Q: The target is UPF0213 protein DVU_3309 from Nitratidesulfovibrio vulgaris: MPNGKADEVWFVYLLRCADGTLYCGVTNNIERRLTQHHRGRGARYTRGRAPFILLGHAPFPGRGEAQRVEYRIKRQPTDQKLACLATIGGDAFVAGALQSAPAEGITWNP

The starting antibody Fv, numbered sequentially along each chain, is: VH: QVQLVQSGAEVKKPGASVKVSCKAFGYTFTSSAIHWVRQAPGQGLEWVGWINPDSGGTNYAQKFQGRVTMTRDTSISTAYMELSRLRSDDTAVYYCARLRFTLNSLDIWGQGTMVTVSS VL: DIQMTQSPSSVSASVGDRVTIACRASESIYNLLNWYQQRPGKAPQLLIYAASRLQSGVPSRFSGSGSGTDFTLTINSLQPEDFATYYCQQIYQFPLTFGGGTKLEIK

Computed backbone of the complex, before any changes:
């Protein structure tokens, strides 16, 4: 098989929890995962810590690579975790909002 | 259409409480956080706190901790903010706004509720 | 808390002018910055998110730029309906904080 064909895209992402702590996770569907977190069905750590701010995310080739990145980020001091993800993700790192967030029937009203 | 509609203006005396409602239309109420932001006359915007409408979980700015309570009723898609022990410097327009987490922004705002606290 | 400082506090300009409004965060917030427009007597309305992305339907004469601590909102070819107050807002950490606002007056 071609080498590029074997890798499903996985994301490493960082949330700021309501208590100011950061949560680092991995997923192959970031919008669905964020919805789970907001509904209290995301992870044990994030239950009871809503609301969340999506600080940033980056794509990686395959789950294994994403999990290795997650491990490196979790070892960083809190104030360096986002910078670490930004460095590892390089040009593919996206701070804040999802890259392709669709409109939800909202019309600019001048 | 997507909108947030708030309850009408209130006039209160110092020491009283006020409860403002915010009803959601045109989207799934439990899918987005509701934030409360106030604006004193001629002043800027100040974040009060927020509620997760699905879980009922809340967080408040430190300045309001102990005086504000945010609740919701999912059966009528309505969020509430109650502010107690009112002071004259609580006079403001109180807005509810939806945080759309995929945009990290307050993309829909209610029309505002004027709360006037005077002797 | 992250302090957001806007400048100028007010500006007076003519229809057709280019107007630039600055916003500075007291610490890096990456691109986690929103801009809101508030017309007199109205609620704020989302204009720009993620520092530079226009909300759906916002006219292309509006643009945002910057990252880290220094951000700019630019209005090209100012229109009469742009008479309003503009607020930046950080969404990097709680409490959410807003700039003091910039009032744009049309000559």
């Amino acid at each position: 098989m071609p080498n590029g064909k074997a890798d499903e895209v996985w994301f490493v992402y960082l949330l700021r929890c309501a208590d100011g702590t950061l949560y680092c996770g991995v997923t192959n569907n970031i919008e669905r995962r964020l919805t789970q977190h907001h509904r209290g069905r995301g992870a044990r750590y994030t239950r009871g810590r809503a609301p969340f701010i999506l600080l940033g995310h980056a794509p990686f080739p395959g789950r294994g690579e994403a999990q290795r990145v997650e491990y490196r980020i979790k070892r960083q001091p809190t104030d360096q975790k986002l910078a670490c993800l930004a460095t590892i993700g390089g040009d593919a790192f996206v701070a804040g909002a999802l890259q392709s967030a669709p409109a939800e029937g909202i019309t600019w009203n001048p | 259409q997507v909108q947030l509609v708030q309850s009408g203006a209130e006039v209160k005396k110092p020491g009283a409480s006020v409860k403002v409602s915010c009803k959601a239309f045109g989207y799934t109420f439990t899918s987005s956080a509701i934030h409360w932001v106030r604006q004193a006359p001629g002043q800027g915007l100040e974040w009060v706190g927020w509620i997760n409408p699905d879980s009922g979980g809340t967080n408040y700015a430190q300045k309001f901790q102990g005086r504000v309570t945010m609740t919701r009723d999912t059966s009528i898609s309505t969020a509430y903010m109650e502010l107690s022990r009112l002071r004259s410097d609580d006079t403001a327009v109180y807005y509810c706004a939806r945080l759309r987490f995929t945009l990290n922004s307050l993309d829909i705002w209610g029309q505002g509720t004027m709360v006037t606290v005077s002797s | 808390d992250i302090q957001m400082t806007q400048s100028p506090s007010s500006v007076s300009a003519s229809v057709g002018d280019r107007v630039t409004i600055a916003c500075r965060a007291s610490e890096s917030i990456y691109n986690l910055l929103n801009w809101y427009q508030q017309r007199p007597g109205k609620a704020p309305q989302l204009l720009i998110y993620a520092a530079s992305r226009l909300q759906s339907g916002v006219p292309s004469r509006f643009s945002g730029s910057g990252s880290g601590t220094d951000f700019t909102l630019t209005i090209n070819s100012l229109q009469p309906e742009d008479f309003a107050t503009y607020y930046c807002q950080q969404i990097y950490q709680f409490p959410l904080t807003f700039g003091g606002g910039t009032k744009l007056e049309i000559k």

A: All the structures and binding outcomes discussed here are computed predictions rather than measurements.

Q: Heavy Ser31 has no steady target contact. Could editing serine 31 to asparagine boost binding?

A: No, predicted binding stays level, so the starting design remains the current lead. Asparagine hydrogen-bonds to target Arg39, but heavy Arg100 loses some contacts, perhaps offsetting that.

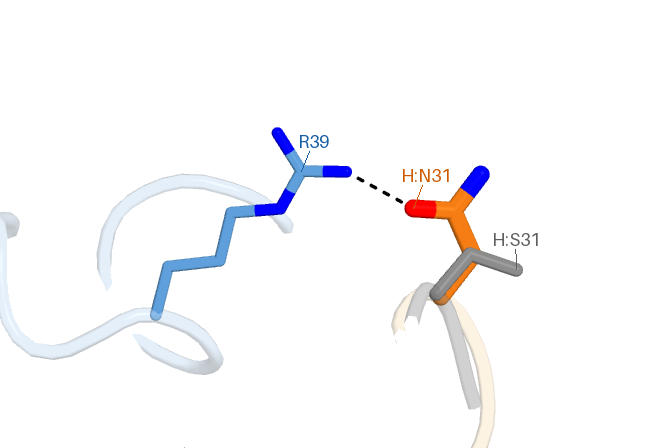
Heavy serine 31 (gray) to asparagine (orange), with target Arg39 (blue). These views use one predicted model apiece and draw its polar contacts as dashes; the discussion ignores those that don't recur across predictions.

Q: Heavy Asn104 hydrogen-bonds to the backbone of target Leu54. Is asparagine 104 to valine better, worse or the same?

A: Worse, by prediction. Valine rests against target Gly96 and Ala97, but its side chain cannot hydrogen-bond, and that packing seems a poor substitute.

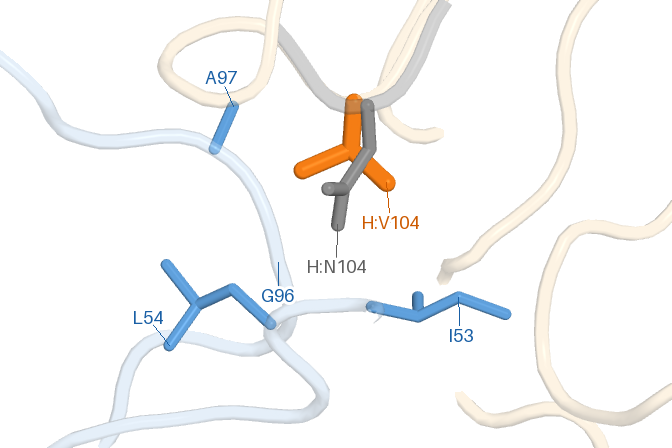
Heavy asparagine 104 to valine, with target Leu54, Gly96 and Ala97.

Q: Heavy Trp50 lies against target Ala50 and Pro51, and heavy Arg98 forms a salt bridge with target Glu104. Does a variant combining tryptophan 50 to histidine and arginine 98 to asparagine gain or lose affinity?

A: It is predicted to lose a great deal. The antibody cannot be placed reliably, so its new contacts are unknown. The smaller ring, the missing charge or both could be responsible.

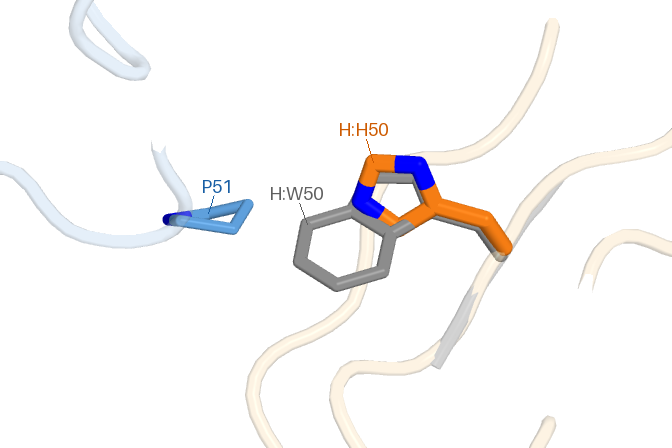
Heavy tryptophan 50 to histidine, with target Pro51 and the old binder overlaid on the new pose.

Q: Heavy Ser31 and Ala33 lack steady contacts, while light Phe94 touches target Ala18 and Ile53. Does combining heavy serine 31 to asparagine, heavy alanine 33 to glycine and light phenylalanine 94 to tryptophan improve binding?

A: Yes, predicted binding improves, and this becomes the current lead. Heavy Asn31 hydrogen-bonds to target Arg39, heavy Gly33 grazes target His38, and light Trp94 additionally reaches target Pro51. The larger ring may cover this nonpolar patch better, though its contribution is not isolated.

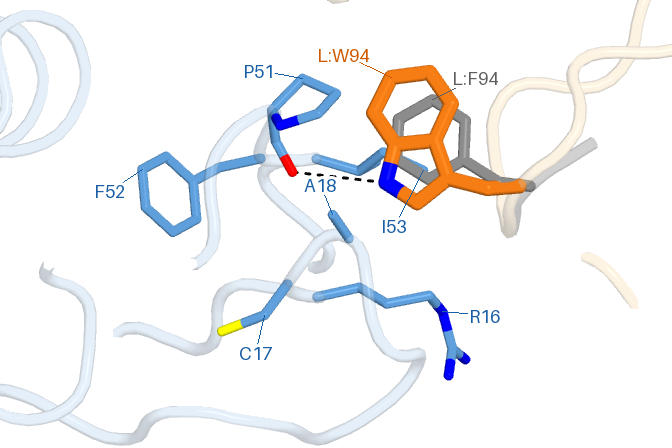
Light phenylalanine 94 to tryptophan, with target Ala18, Pro51 and Ile53.

Q: Heavy Asp54 sits against target Arg39. True or false: aspartate 54 to glutamate strengthens binding.

A: False; modelled binding is essentially unchanged. Glutamate keeps the same charge against the same arginine, so its extra length apparently adds little.

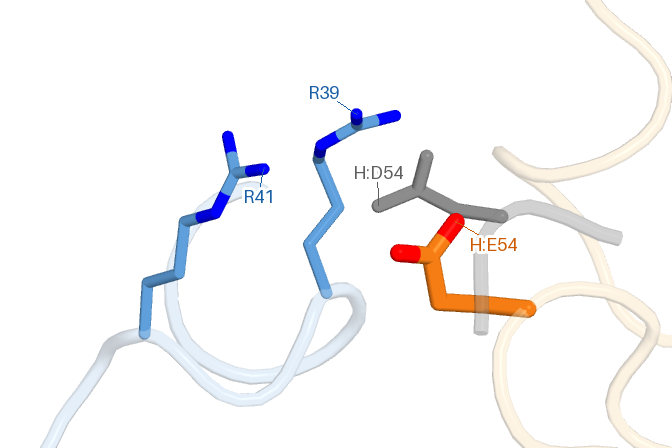
Heavy aspartate 54 to glutamate, with target Arg39 and Arg41.

Q: Heavy Phe101 nestles against target Leu34 and Phe52. Does phenylalanine 101 to glutamine favor binding or disfavor it?

A: Neither, the prediction suggests. Glutamine keeps the contact with target Leu34, so an aromatic ring seems dispensable here.

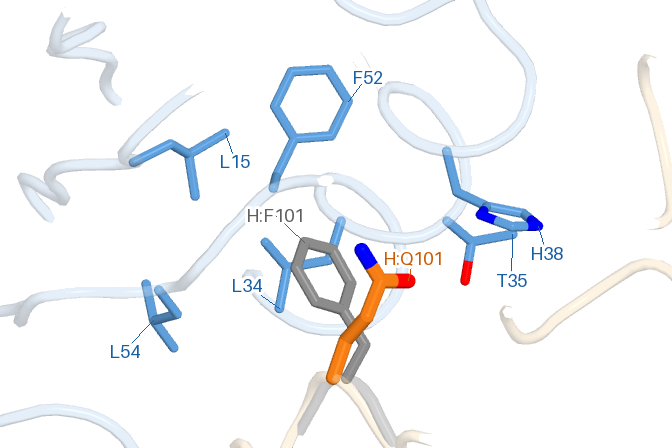
Heavy phenylalanine 101 to glutamine, with target Leu34 and Phe52.

Q: Heavy Asn31 hydrogen-bonds to target Arg39. Could asparagine 31 to glutamine boost binding?

A: No, binding is expected to stay level. The longer amide only brushes the arginine, suggesting that the hydrogen bond contributes little.

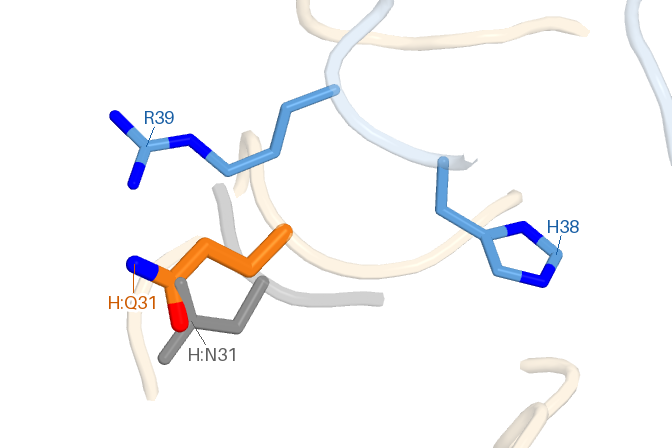
Heavy asparagine 31 to glutamine, with target His38 and Arg39.

Q: Heavy Phe101 touches target Leu34 and Phe52, light Leu32 touches target Leu55 and Gly96, and light Arg53 hydrogen-bonds to target Gln99. How does a variant with phenylalanine 101 to valine, leucine 32 to valine and arginine 53 to lysine compare with the current lead?

A: Its predicted binding is worse. Heavy Val101 keeps only target Leu34, light Val32 scarcely reaches its partners, and light Lys53 has no steady contact. Salt bridges to target Glu104 also disappear. Shorter side chains probably loosen the fit, but no single edit can be blamed.

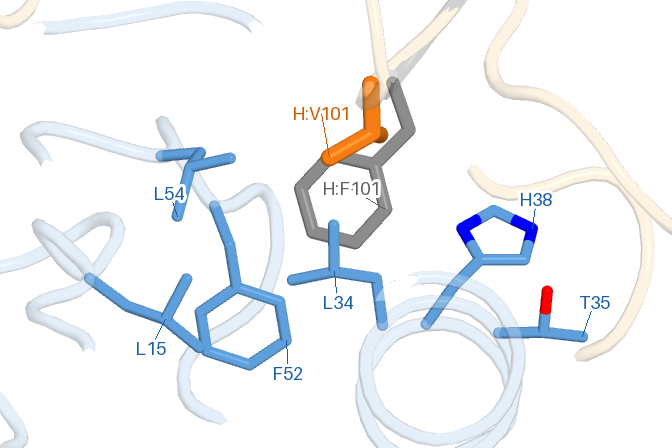
Heavy phenylalanine 101 to valine, with target Leu34 and Phe52.

Q: Heavy Asn52 hydrogen-bonds to the backbone of target His38. Does asparagine 52 to glutamate gain or lose affinity?

A: It gains predicted affinity and becomes the current lead. Glutamate trades the hydrogen bond for packing against that histidine, which heavy Trp50 now touches too. These contacts do not clearly explain the gain.

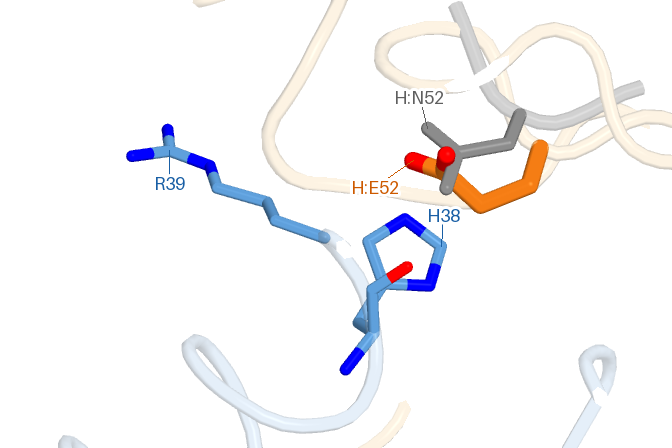
Heavy asparagine 52 to glutamate, with target His38 and Arg39.

Q: Heavy Leu103 only skims target Ala97 and Ala101. Does leucine 103 to arginine improve binding?

A: No, it is computed to be roughly neutral. Arginine hydrogen-bonds to the backbone of target Ala101, perhaps merely replacing bonds to water.

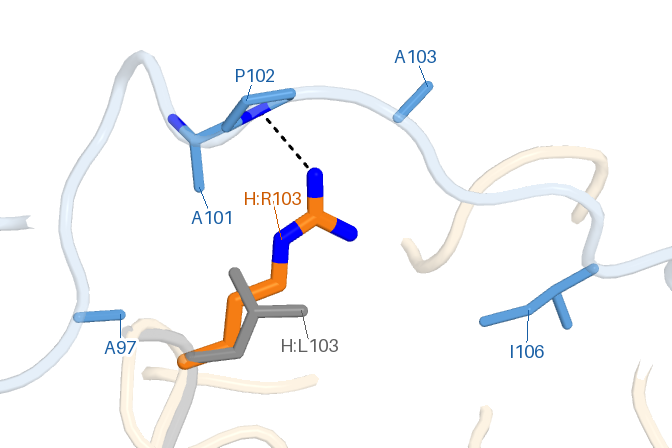
Heavy leucine 103 to arginine, with target Ala97 and Ala101.

Q: Heavy Glu52 leans on target His38, and heavy Leu103 still skims those alanines. True or false: glutamate 52 to asparagine plus leucine 103 to arginine strengthens binding.

A: False; predicted binding hardly moves, so neither edit is kept. Asparagine regains its bond to the target His38 backbone, while arginine touches target Ser100 and bonds to the target Ala101 backbone. Packing lost elsewhere may balance these gains.

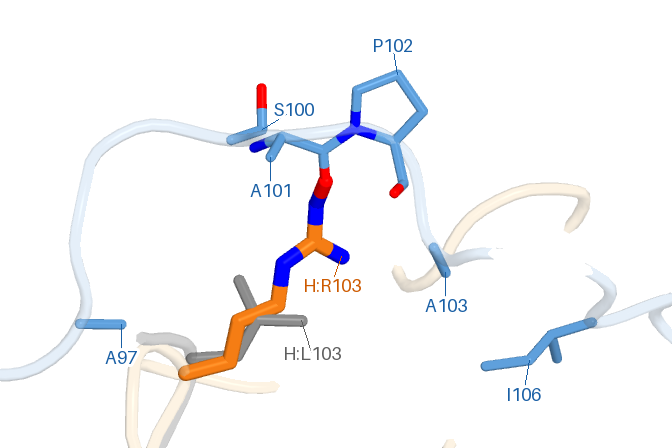
Heavy leucine 103 to arginine, with target Ser100 and Ala101.

Q: Heavy Leu99 has no steady contact, heavy Arg100 touches target Glu104 and bonds to the target Pro102 backbone, and light Leu32 meets target Leu55 and Gly96. Together, do leucine 99 to aspartate, arginine 100 to serine and leucine 32 to histidine favor binding or disfavor it?

A: They disfavor it in the prediction. Light His32 keeps both partners and hydrogen-bonds to their backbones, but heavy Asp99 and Ser100 make no steady contact. A more negative loop may suit the acidic target Glu104 poorly, although the edits' effects cannot be separated.

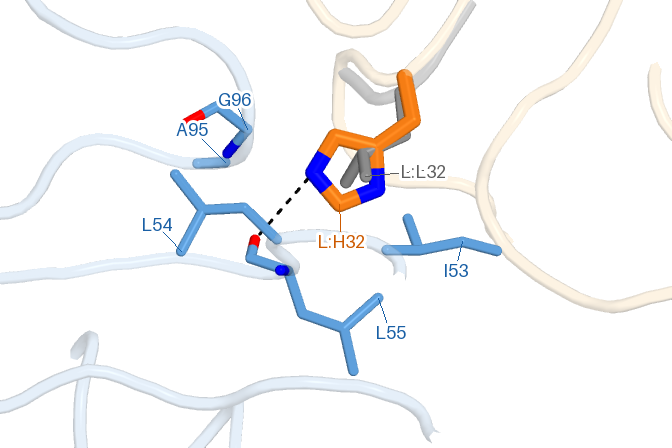
Light leucine 32 to histidine, with target Leu55 and Gly96.

Q: Light Asn31 rests on target Ala95. Could asparagine 31 to isoleucine boost binding?

A: No, modelled binding stays level. Isoleucine rests on the same alanine, which seems to accept either a polar or a nonpolar neighbor.

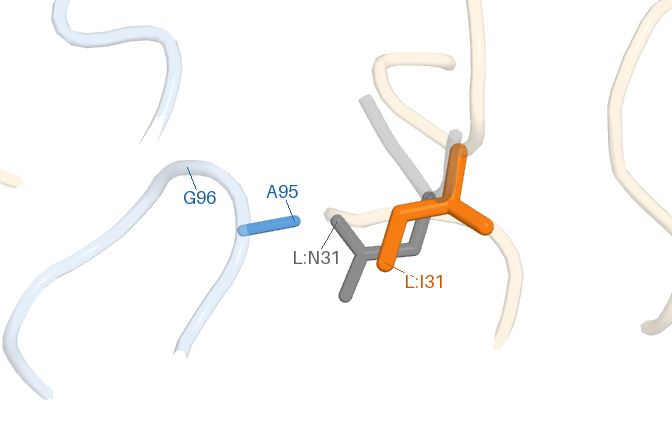
Light asparagine 31 to isoleucine, with target Ala95 and Gly96.

Q: Heavy Leu103 grazes target Ala97 and Ala101, and heavy Ser105 lacks a steady contact. Is leucine 103 to arginine with serine 105 to isoleucine better, worse or the same?

A: About the same, by prediction. Arginine touches target Ala101 and forms a salt bridge with target Glu31, while isoleucine finds no steady partner. The bridge may barely repay the cost of shedding water.

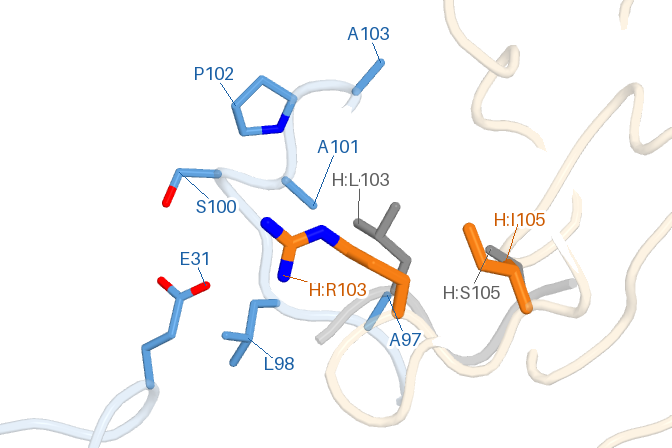
Heavy leucine 103 to arginine and serine 105 to isoleucine, with target Glu31, Ala97 and Ala101.

Q: Heavy Thr102 touches target Glu31 and Leu98, sharing a backbone hydrogen bond with the latter. Does threonine 102 to asparagine gain or lose affinity?

A: It loses predicted affinity. Asparagine keeps those contacts, hydrogen-bonds to target Glu31 and reaches target Ala101, so the local contacts do not explain the loss. Threonine's branched shape may support the loop better.

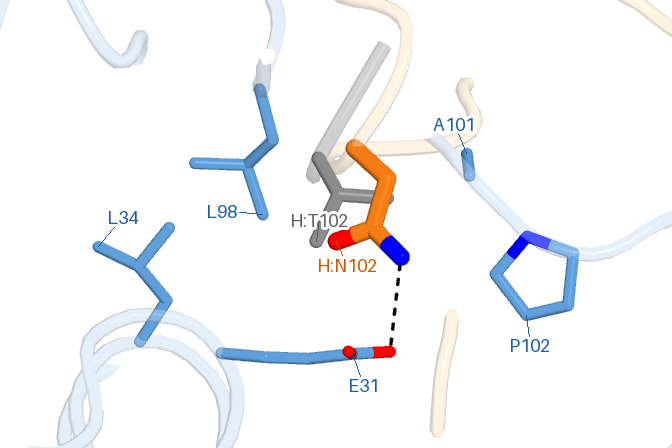
Heavy threonine 102 to asparagine, with target Glu31, Leu98 and Ala101.

Q: Heavy Glu52 lies against target His38, and heavy Ser105 has no steady partner. Does glutamate 52 to asparagine with serine 105 to isoleucine improve binding?

A: Yes, computed binding improves, making this the current lead. Heavy Asn52 bonds to the target His38 backbone again, and heavy Phe101 gains contact with target Leu15 and Ile53. Heavy Ile105 has no steady target contact but may shape the loop. Neither edit brings a gain when paired with heavy Arg103, so the benefit seems to depend on context.

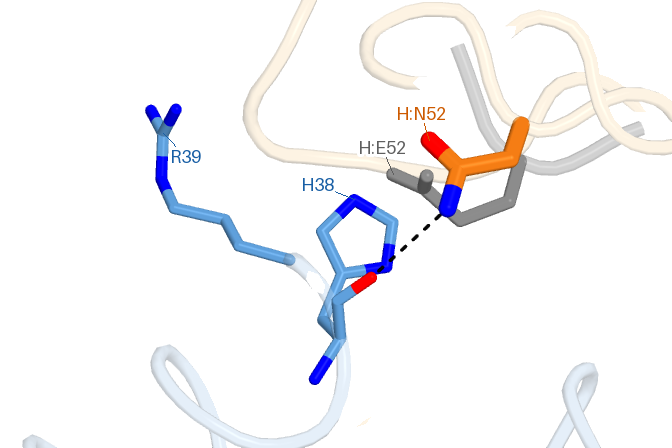
Heavy glutamate 52 to asparagine, with target His38 and Arg39.

Q: Heavy Asn104 bonds to the target Leu54 backbone. Light Trp94 covers target Ala18, Pro51, Phe52 and Ile53 and bonds to that proline's backbone. True or false: asparagine 104 to glutamine plus tryptophan 94 to valine strengthens binding.

A: False; predicted binding gets far weaker. Glutamine touches target Leu54 and Gly96, and valine reaches only target Ile53. Losing both hydrogen bonds and the broad ring probably explains the drop, though each edit's share is unknown.

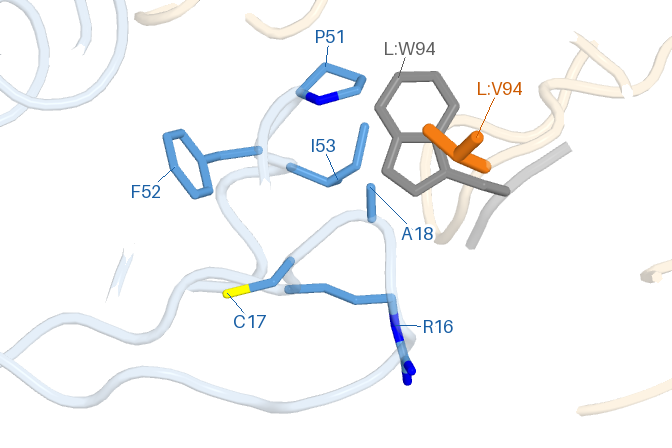
Light tryptophan 94 to valine, with target Ala18, Pro51, Phe52 and Ile53.

Q: Which design is best overall?

A: The current lead, predicted to bind far better than the start, with a confidently modelled interface. It carries heavy serine 31 to asparagine, alanine 33 to glycine and serine 105 to isoleucine, plus light phenylalanine 94 to tryptophan. Heavy position 52 is back to asparagine.

Its sequence is: VH: QVQLVQSGAEVKKPGASVKVSCKAFGYTFTNSGIHWVRQAPGQGLEWVGWINPDSGGTNYAQKFQGRVTMTRDTSISTAYMELSRLRSDDTAVYYCARLRFTLNILDIWGQGTMVTVSS VL: DIQMTQSPSSVSASVGDRVTIACRASESIYNLLNWYQQRPGKAPQLLIYAASRLQSGVPSRFSGSGSGTDFTLTINSLQPEDFATYYCQQIYQWPLTFGGGTKLEIK

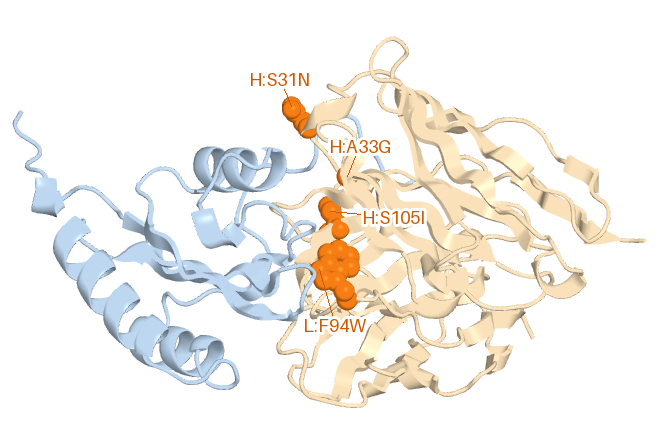
The final complex, with the target pale blue, the binder pale orange and side chains that differ from the start as orange spheres.

Q: What does this target want from a binder?

A: The predictions favor broad packing on the target stretch from Ala50 to Leu55, secured by hydrogen bonds to its backbone. That means large aromatics at light 94 and probably heavy 50, and a short amide at heavy 104. They also prefer threonine to asparagine at heavy 102, beside target Leu98. Heavy Asn52 and Asp54 supply polar partners for target His38 and Arg39. The light framework cradles target Trp108, though no variant tests that contact.

Heavy 31, 54, 101 and 103 and light 31 tolerate some change, and an extra hydrogen bond does not reliably raise predicted affinity. The predictions argue against giving up heavy Asn104's bond to the target backbone. On the less certain evidence of combined edits, they also discourage shrinking either tryptophan, shortening several contact side chains at once, or removing the heavy arginines facing target Glu104.